The site on this RelE/StbE family addiction module toxin from Methanomicrobiales poses a mixed chemical problem. Aromatic and aliphatic side chains lie among lysines, glutamates and asparagines, so a binder has to cover nonpolar surface while accommodating charges of both signs. All structures and binding effects described here are computed, and none is measured.

Target sequence: MTEYEMSEKAEKYLAKNRSIKELILKKLKYCLEEHLFDVLGECDKHELKGNLNGLWRLKVPHKRVVVYEPVGVRPYRHAKIYFIKSEEDYHNWLNSA

Starting design, a 63-residue minibinder: LAGLPVDTLFVYLNRAAMSFFDDPTDDNEARAREVARAYLAAGGISQREFDDLMRLVARRRAQ

Backbone model:
Amino acid sequence: MTEYEMSEKAEKYLAKNRSIKELILKKLKYCLEEHLFDVLGECDKHELKGNLNGLWRLKVPHKRVVVYEPVGVRPYRHAKIYFIKSEEDYHNWLNSA
Amino acid sequence: LAGLPVDTLFVYLNRAAMSFFDDPTDDNEARAREVARAYLAAGGISQREFDDLMRLVARRRAQ
């Protein structure tokens, strides 16, 4: 298993949102550390398209969305987490991206 | 690059910087500097953070 990498932007988001942090971190560990490339029903992942190709989003508890990218070289590829957004902010970002 | 959302520029800068630090060609340097300027203009980093990044780019290029 390969640990994920969290950007400073994402770390600050969780620091500002302490009440939801623990459940989100559990989901990140399961879906992005233990099962980064597995197709699992409880890990709602989608690859983004167009100019954002290569990025993925994962739906996490409390109606949040994590935007990440698998980076690195085989066999040690890992998720780089860019930011965490509410579902509303995520869709607003996509519409303006 | 002008008019793109800050978070889109954040992704672009991280990608461009990674490419440049892995392979410091003229094209990769120019791209990293271009995206960094756009990210600064969009308010994504301070002038100090931008200046620090440009110093790192120059140092890597000299290696």

The starting binder engages mainly through its first helix. Its Phe10 and Val11 lie against target Tyr82, its Asp7 pairs with target Lys9 and Lys85, and its Pro5, in the preceding loop, rests on target Trp93. In each trial, a script makes one or more swaps in the running best, initially the starting design.

Trial 1 makes the swap p.Phe10Leu. Applied to the running best, it is predicted to disfavor binding strongly. Binder Phe10 lies against target Ser7, Lys9 and Tyr82, whereas the leucine variant has no reliable bound pose. A smaller, branched side chain probably cannot replace the broad face of the ring.

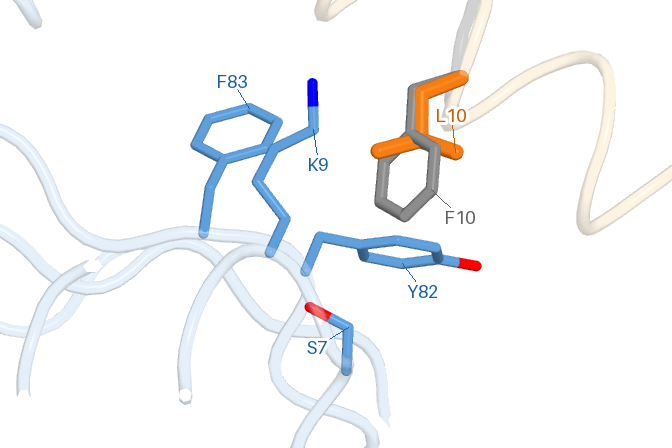
The p.Phe10Leu variant is overlaid on the earlier pose, with the old side chain gray, the new one orange, and target Ser7, Lys9, Tyr82 and Phe83 blue. In every panel, a dashed line is a polar contact in that particular model; a bond that most other predictions lack is treated as absent in the text.

In trial 2, the predicted interaction between the target and the p.Val11Gly variant suffers greatly. Binder Val11 sits against target Leu55 and Tyr82, and with glycine there the binder cannot be placed with confidence. Glycine removes the nonpolar side chain and tends to loosen helices, and either effect could contribute.

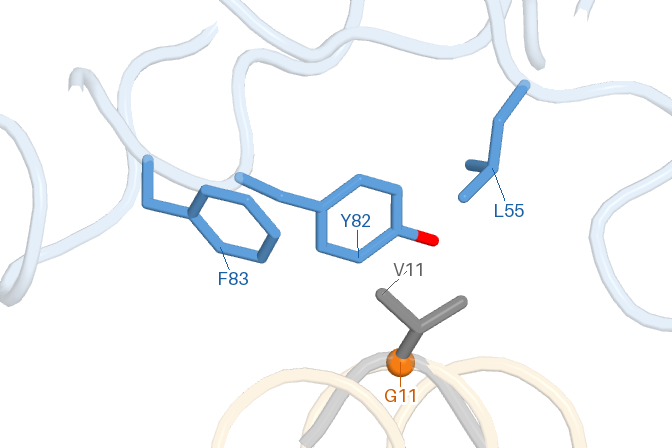
An overlay on the earlier pose shows p.Val11Gly with target Leu55, Tyr82 and Phe83.

Trial 3 introduces p.Arg15Glu. Judged against the running best, it confers greatly diminished predicted binding. Arg15, on the binder's first helix, hydrogen-bonds to the backbone of target Asn53 and forms a salt bridge with target Glu69. The variant's placement is uncertain, plausibly because glutamate cannot donate a hydrogen bond and would repel Glu69.

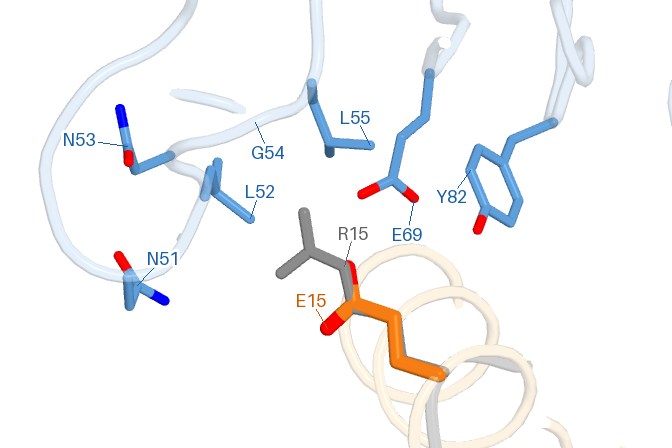
The p.Arg15Glu swap is laid onto the earlier pose near target Asn53, Leu55 and Glu69.

With p.Val6Trp applied in trial 4, binding is expected to be sharply reduced. Val6, at the start of the binder's first helix, has no persistent target contact, while tryptophan leans against target Lys9. This added contact does not explain the loss.

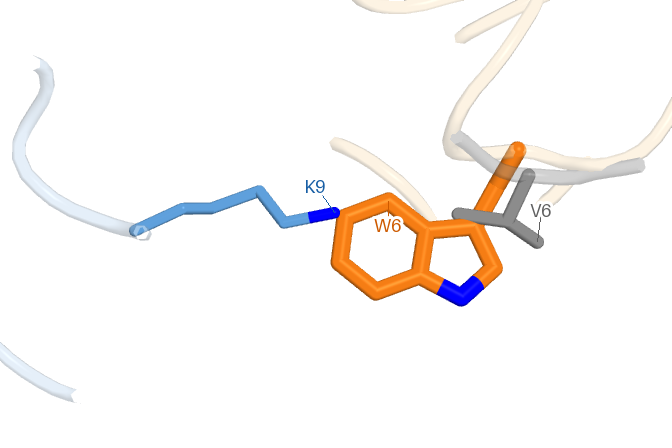
The p.Val6Trp swap is shown beside target Lys9.

Trial 5 combines p.Val6Asp/p.Phe10Trp. Applied to the running best, the pair disfavors predicted binding. Binder Asp6 gains a salt bridge to target Lys9, and binder Trp10 keeps the phenylalanine's contacts while hydrogen-bonding to the backbone of target Tyr82. Elsewhere, binder Tyr39 hydrogen-bonds to target Lys9, but binder Glu49 approaches target Glu8. That repulsion may offset the gains, although neither swap is isolated.

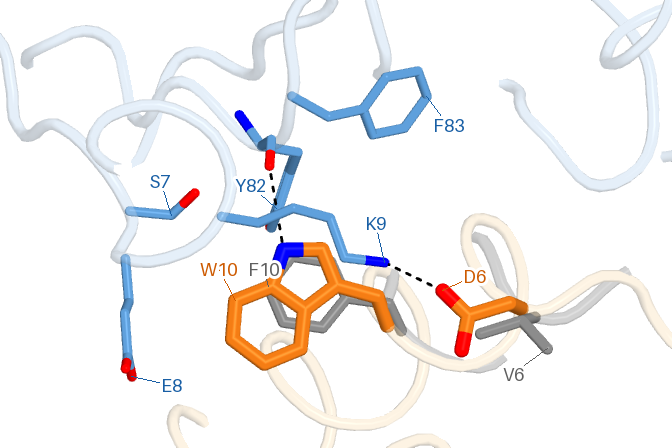
The p.Val6Asp/p.Phe10Trp swaps appear with target Ser7, Glu8, Lys9, Tyr82 and Phe83.

In trial 6, the modelled interaction between the target and the p.Asn14Tyr variant benefits. Asn14, on the binder's first helix, hydrogen-bonds to target Lys80 and touches target Tyr82. Tyrosine lies against both and hydrogen-bonds to target Glu5. Its ring likely covers more of the strand surface while its hydroxyl still finds a polar partner. This variant becomes the running best.

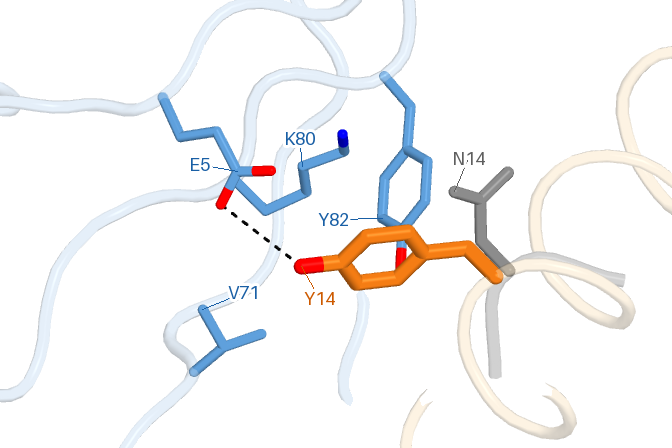
The p.Asn14Tyr swap is shown among target Glu5, Val71, Lys80 and Tyr82.

Trial 7 makes the swap p.Arg55Gly. Judged against the running best, it confers essentially no change in predicted binding. Neither residue at this position in the binder's third helix makes lasting contact with the target, which probably explains the tolerance. The swap is not carried forward.

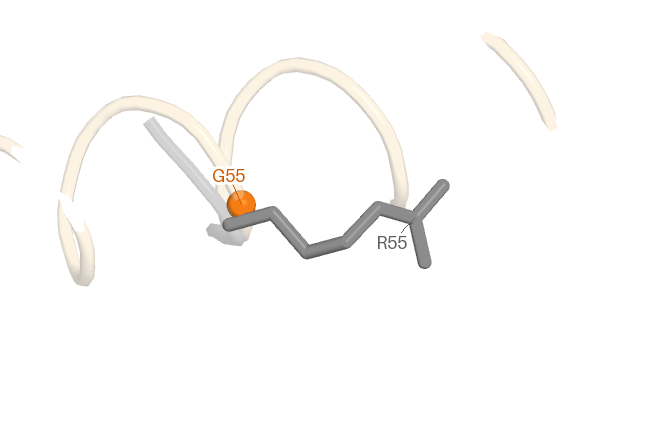
The p.Arg55Gly swap is shown with no target residue near enough to draw.

With p.Tyr12Phe/p.Tyr14Glu applied in trial 8, predicted binding is greatly reduced. Binder Tyr12, also on the first helix, loses the hydroxyl suited to its hydrogen bond with target Asn51, and position 14 loses the ring that covers target Lys80 and Tyr82. No dependable pose emerges. Glutamate may also repel target Glu5, but the effects of the swaps cannot be separated here.

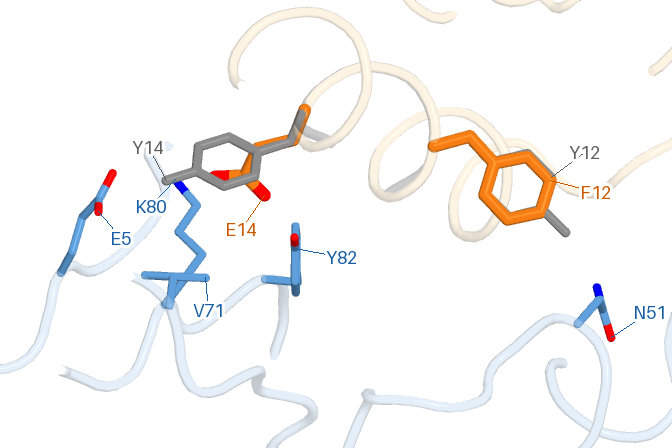
An overlay on the earlier pose shows p.Tyr12Phe/p.Tyr14Glu with target Glu5, Asn51, Lys80 and Tyr82.

Trial 9 combines p.Tyr14Glu/p.Ile45Met. Applied to the running best, these swaps strongly disfavor computed binding, and the bound arrangement becomes uncertain. Binder Ile45 is a loop residue without a steady target partner, whereas binder Tyr14 engages target Glu5, Lys80 and Tyr82. The glutamate is therefore the likelier cause, though methionine may contribute.

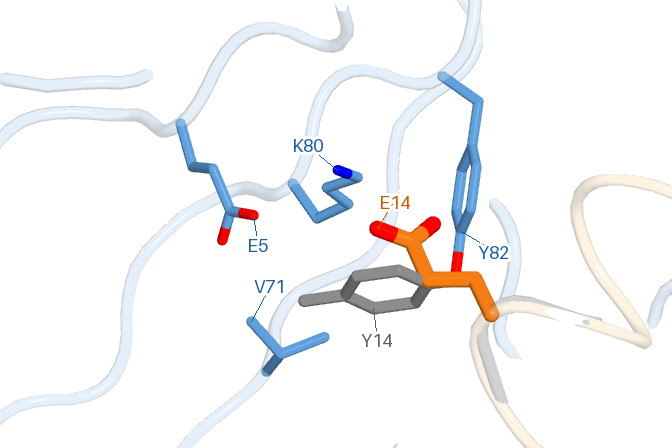
The p.Tyr14Glu swap is laid onto the earlier pose beside target Glu5, Val71, Lys80 and Tyr82.

In trial 10, the predicted interaction between the target and the p.Pro5Tyr/p.Tyr12Asn variant suffers severely. Binder Pro5 nestles against target Trp93, Ser96 and Ala97, but tyrosine only grazes Ser96. Binder Asn12 does not retain the hydrogen bond to target Asn51. Binder Leu4 now meets target Asn92, Trp93 and Ser96, which suggests a loop rearrangement that fails to compensate.

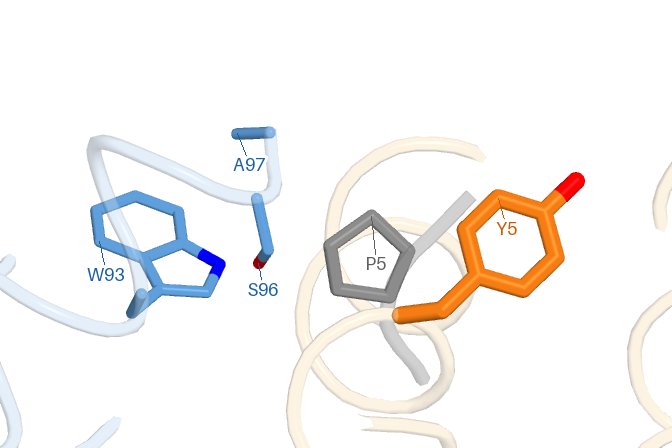
The p.Pro5Tyr swap appears with target Trp93, Ser96 and Ala97.

Trial 11 introduces p.Phe10Ile/p.Tyr14Glu. Judged against the running best, the pair confers much diminished predicted binding. Each swap removes a binder ring that lies against target Tyr82, and the variant cannot be positioned reliably. Lost aromatic packing is a reasonable explanation, with each swap's share unknown.

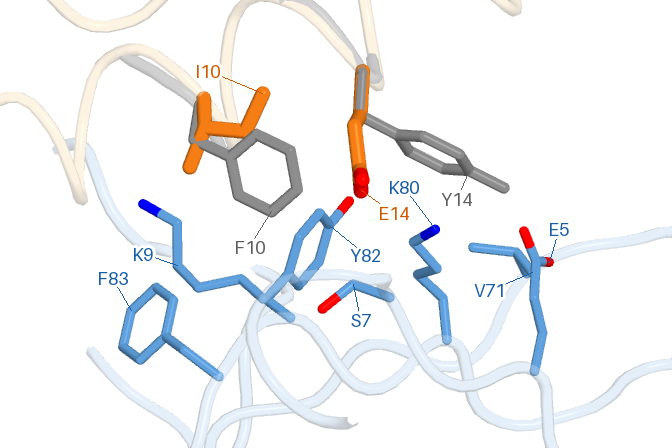
An overlay on the earlier pose shows p.Phe10Ile/p.Tyr14Glu with target Glu5, Ser7, Lys9, Lys80 and Tyr82.

With p.Pro5Phe applied in trial 12, binding is expected to fall steeply. Phenylalanine keeps none of the proline's contacts with target Trp93, Ser96 and Ala97, and binder Leu4 again settles against target Asn92, Trp93 and Ser96. A swap at position 5 thus suffices for a large predicted loss. Compact, rigid proline seems to fit where larger aromatic rings do not.

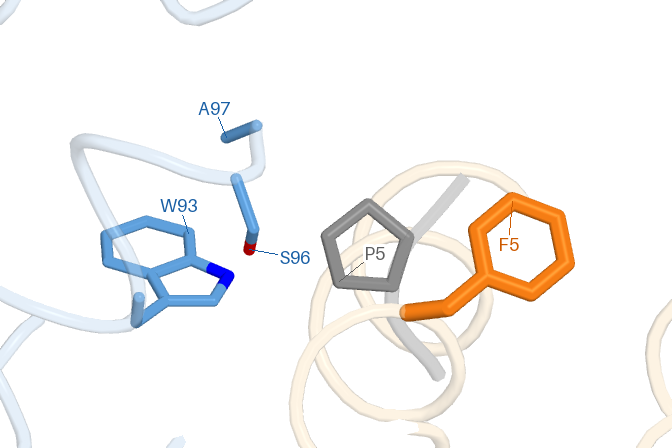
The p.Pro5Phe swap is shown near target Trp93, Ser96 and Ala97.

Trial 13 makes the swap p.Thr8Met. Applied to the running best, it is predicted to disfavor binding heavily. Thr8, on the binder's first helix, hydrogen-bonds to target Trp93, and the methionine variant yields no trustworthy pose. Loss of the hydroxyl, crowding by the longer side chain, or both may be responsible.

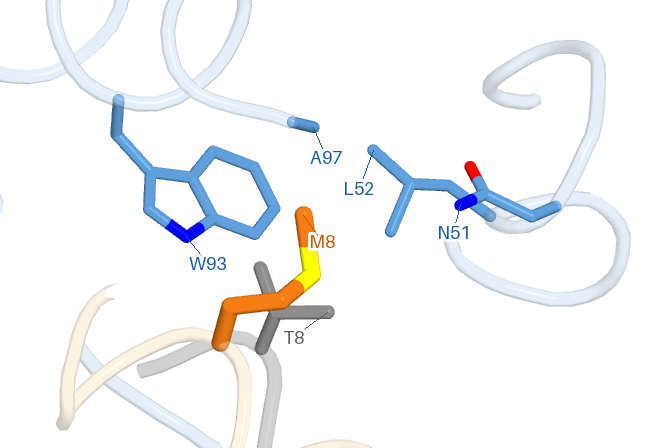
The p.Thr8Met swap appears among target Asn51, Leu52, Trp93 and Ala97.

In trial 14, the computed interaction between the target and the p.Thr8Ser/p.Arg15Ala variant suffers greatly, and its pose is unresolved. Serine could in principle still hydrogen-bond to target Trp93. Alanine cannot reproduce the arginine's bonds to target Asn53 and Glu69, and offers less surface to target Leu55, which arginine also touches in the running best. Losing arginine may dominate, but serine is not shown to be harmless.

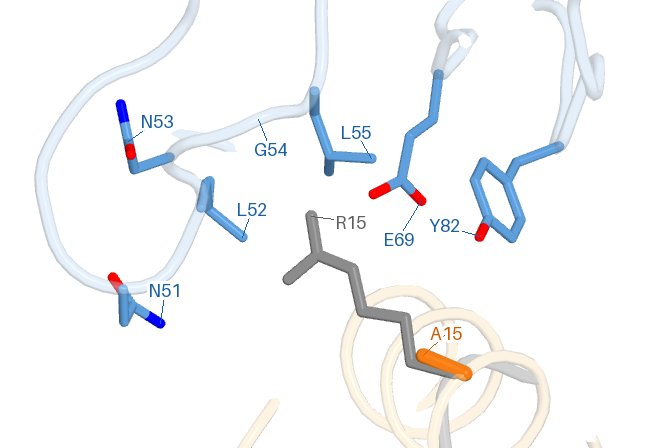
The p.Arg15Ala swap is laid onto the earlier pose near target Asn53, Leu55 and Glu69.

Trial 15 combines p.Thr8Leu/p.Tyr14Glu. Judged against the running best, these swaps confer far weaker predicted binding. The leucine side chain cannot hydrogen-bond to target Trp93, and glutamate lacks the ring that covers target Lys80 and Tyr82. Either change could account for the absence of a well-defined complex.

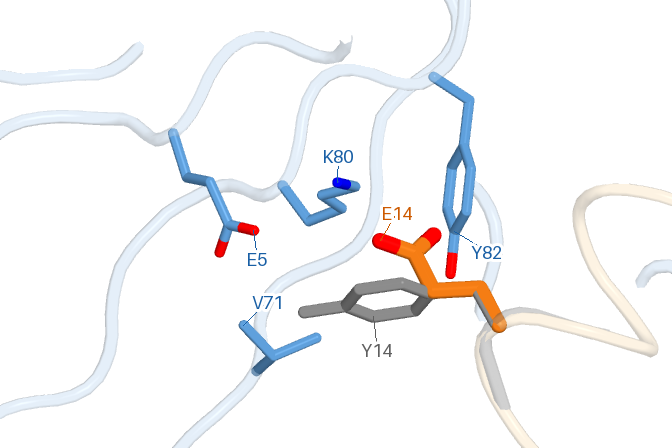
An overlay on the earlier pose shows p.Tyr14Glu with target Glu5, Val71, Lys80 and Tyr82.

With p.Ala17Lys/p.Ile45Gln applied in trial 16, predicted binding is enhanced. Neither binder position, in the first helix and a loop respectively, holds a steady target contact before or after. However, binder Ser46 gains a hydrogen bond to target Glu8, binder Arg48 settles against that glutamate, and binder Tyr14 adds packing against target Glu5. The effect appears indirect, perhaps through a shift of the loop, and cannot be assigned to either swap. Both join p.Asn14Tyr in the running best.

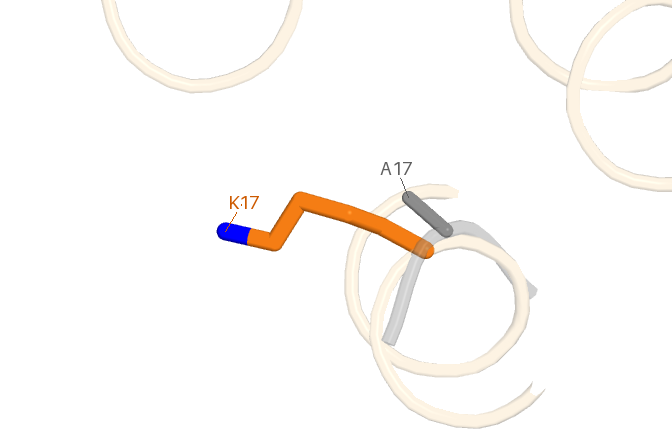
The p.Ala17Lys swap is shown with no target residue near enough to draw.

Trial 17 introduces p.Tyr12Ser/p.Glu34Arg. Applied to the running best, the pair is predicted to be roughly binding-neutral. Binder Ser12 gives up the hydrogen bond to target Asn51, while position 34, in the binder's second helix, has no lasting contact in either form. That bond therefore seems dispensable, unless the arginine compensates indirectly. Neither swap is kept.

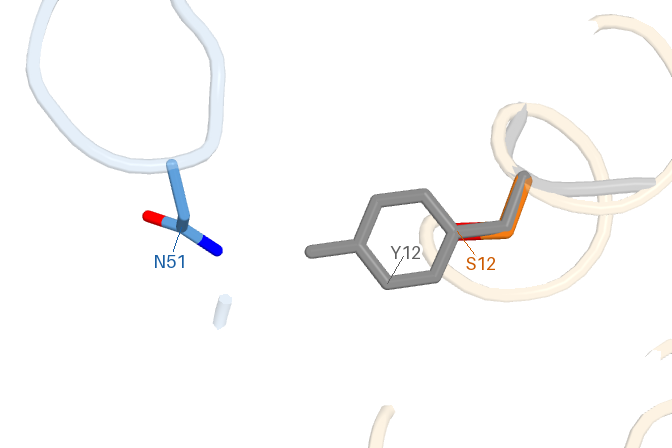
The p.Tyr12Ser swap appears beside target Asn51.

In trial 18, the predicted interaction between the target and the p.Val6Tyr/p.Tyr12Gln variant suffers. Binder Tyr6 presses against target Lys9, which valine only brushes, and binder Gln12 makes glancing contact with target Asn51 in place of a hydrogen bond. Binder Ser46 also loses its bond to target Glu8. Bulk at position 6 may be unfavorable, as in trial 4, but the swaps are not separated.

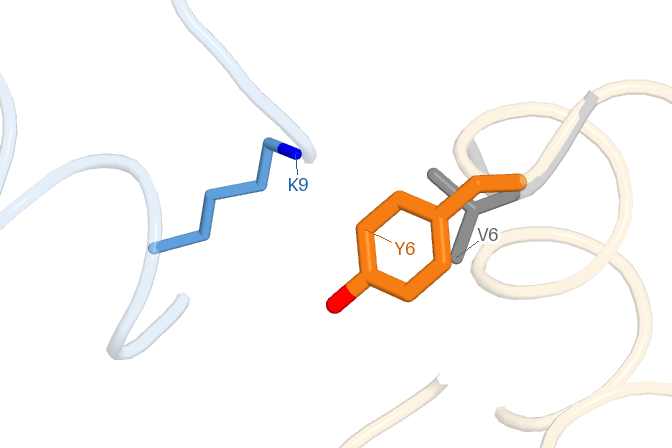
The p.Val6Tyr swap is shown beside target Lys9.

The best design overall comes from trial 16 and carries p.Asn14Tyr/p.Ala17Lys/p.Ile45Gln. It is predicted to bind far better than the starting design, and its interface is modelled with confidence.

Final sequence: LAGLPVDTLFVYLYRAKMSFFDDPTDDNEARAREVARAYLAAGGQSQREFDDLMRLVARRRAQ

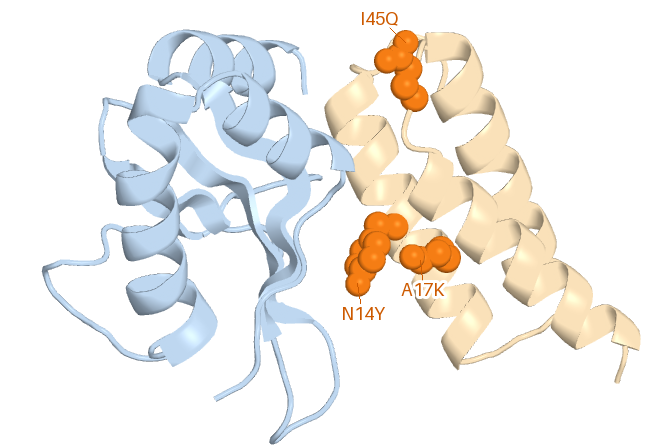
The whole final complex shows the target in pale blue and the binder in pale orange, with side chains that differ from the start as orange spheres.

Against this target, the predictions favor a binder helix that surrounds target Tyr82 with phenylalanine at position 10, a nonpolar side chain such as valine at 11, and tyrosine at 14, which also reaches target Glu5 and Lys80. Around this core they favor compact proline at binder position 5 and hydrogen-bonding threonine at 8, both facing target Trp93, and arginine at 15 for target Glu69 and the Asn53 backbone.

Other contacts appear in the final model without having been tested directly. Binder Asp7 pairs with target Lys9 and Lys85, and binder Ser46, Gln47 and Arg48 hydrogen-bond to target Glu8. Binder Arg48 also reaches target Glu11 and the Met6 backbone, while binder Glu49 pairs with target Lys80 despite lying near the like-charged target Glu5.

The predictions tolerate glycine at binder position 55, and serine at 12 together with arginine at 34. They disfavor aromatic rings at 5 or 6, methionine at 8, leucine at 10, glycine at 11 and charge reversal at 15. Glutamate at 14, tested only in combination, accompanies a large predicted loss every time. Overall, they favor preserving the fit of the first helix over simply adding contacts, since every variant that replaces binder Val6 gains contact with target Lys9 yet is predicted to bind less well.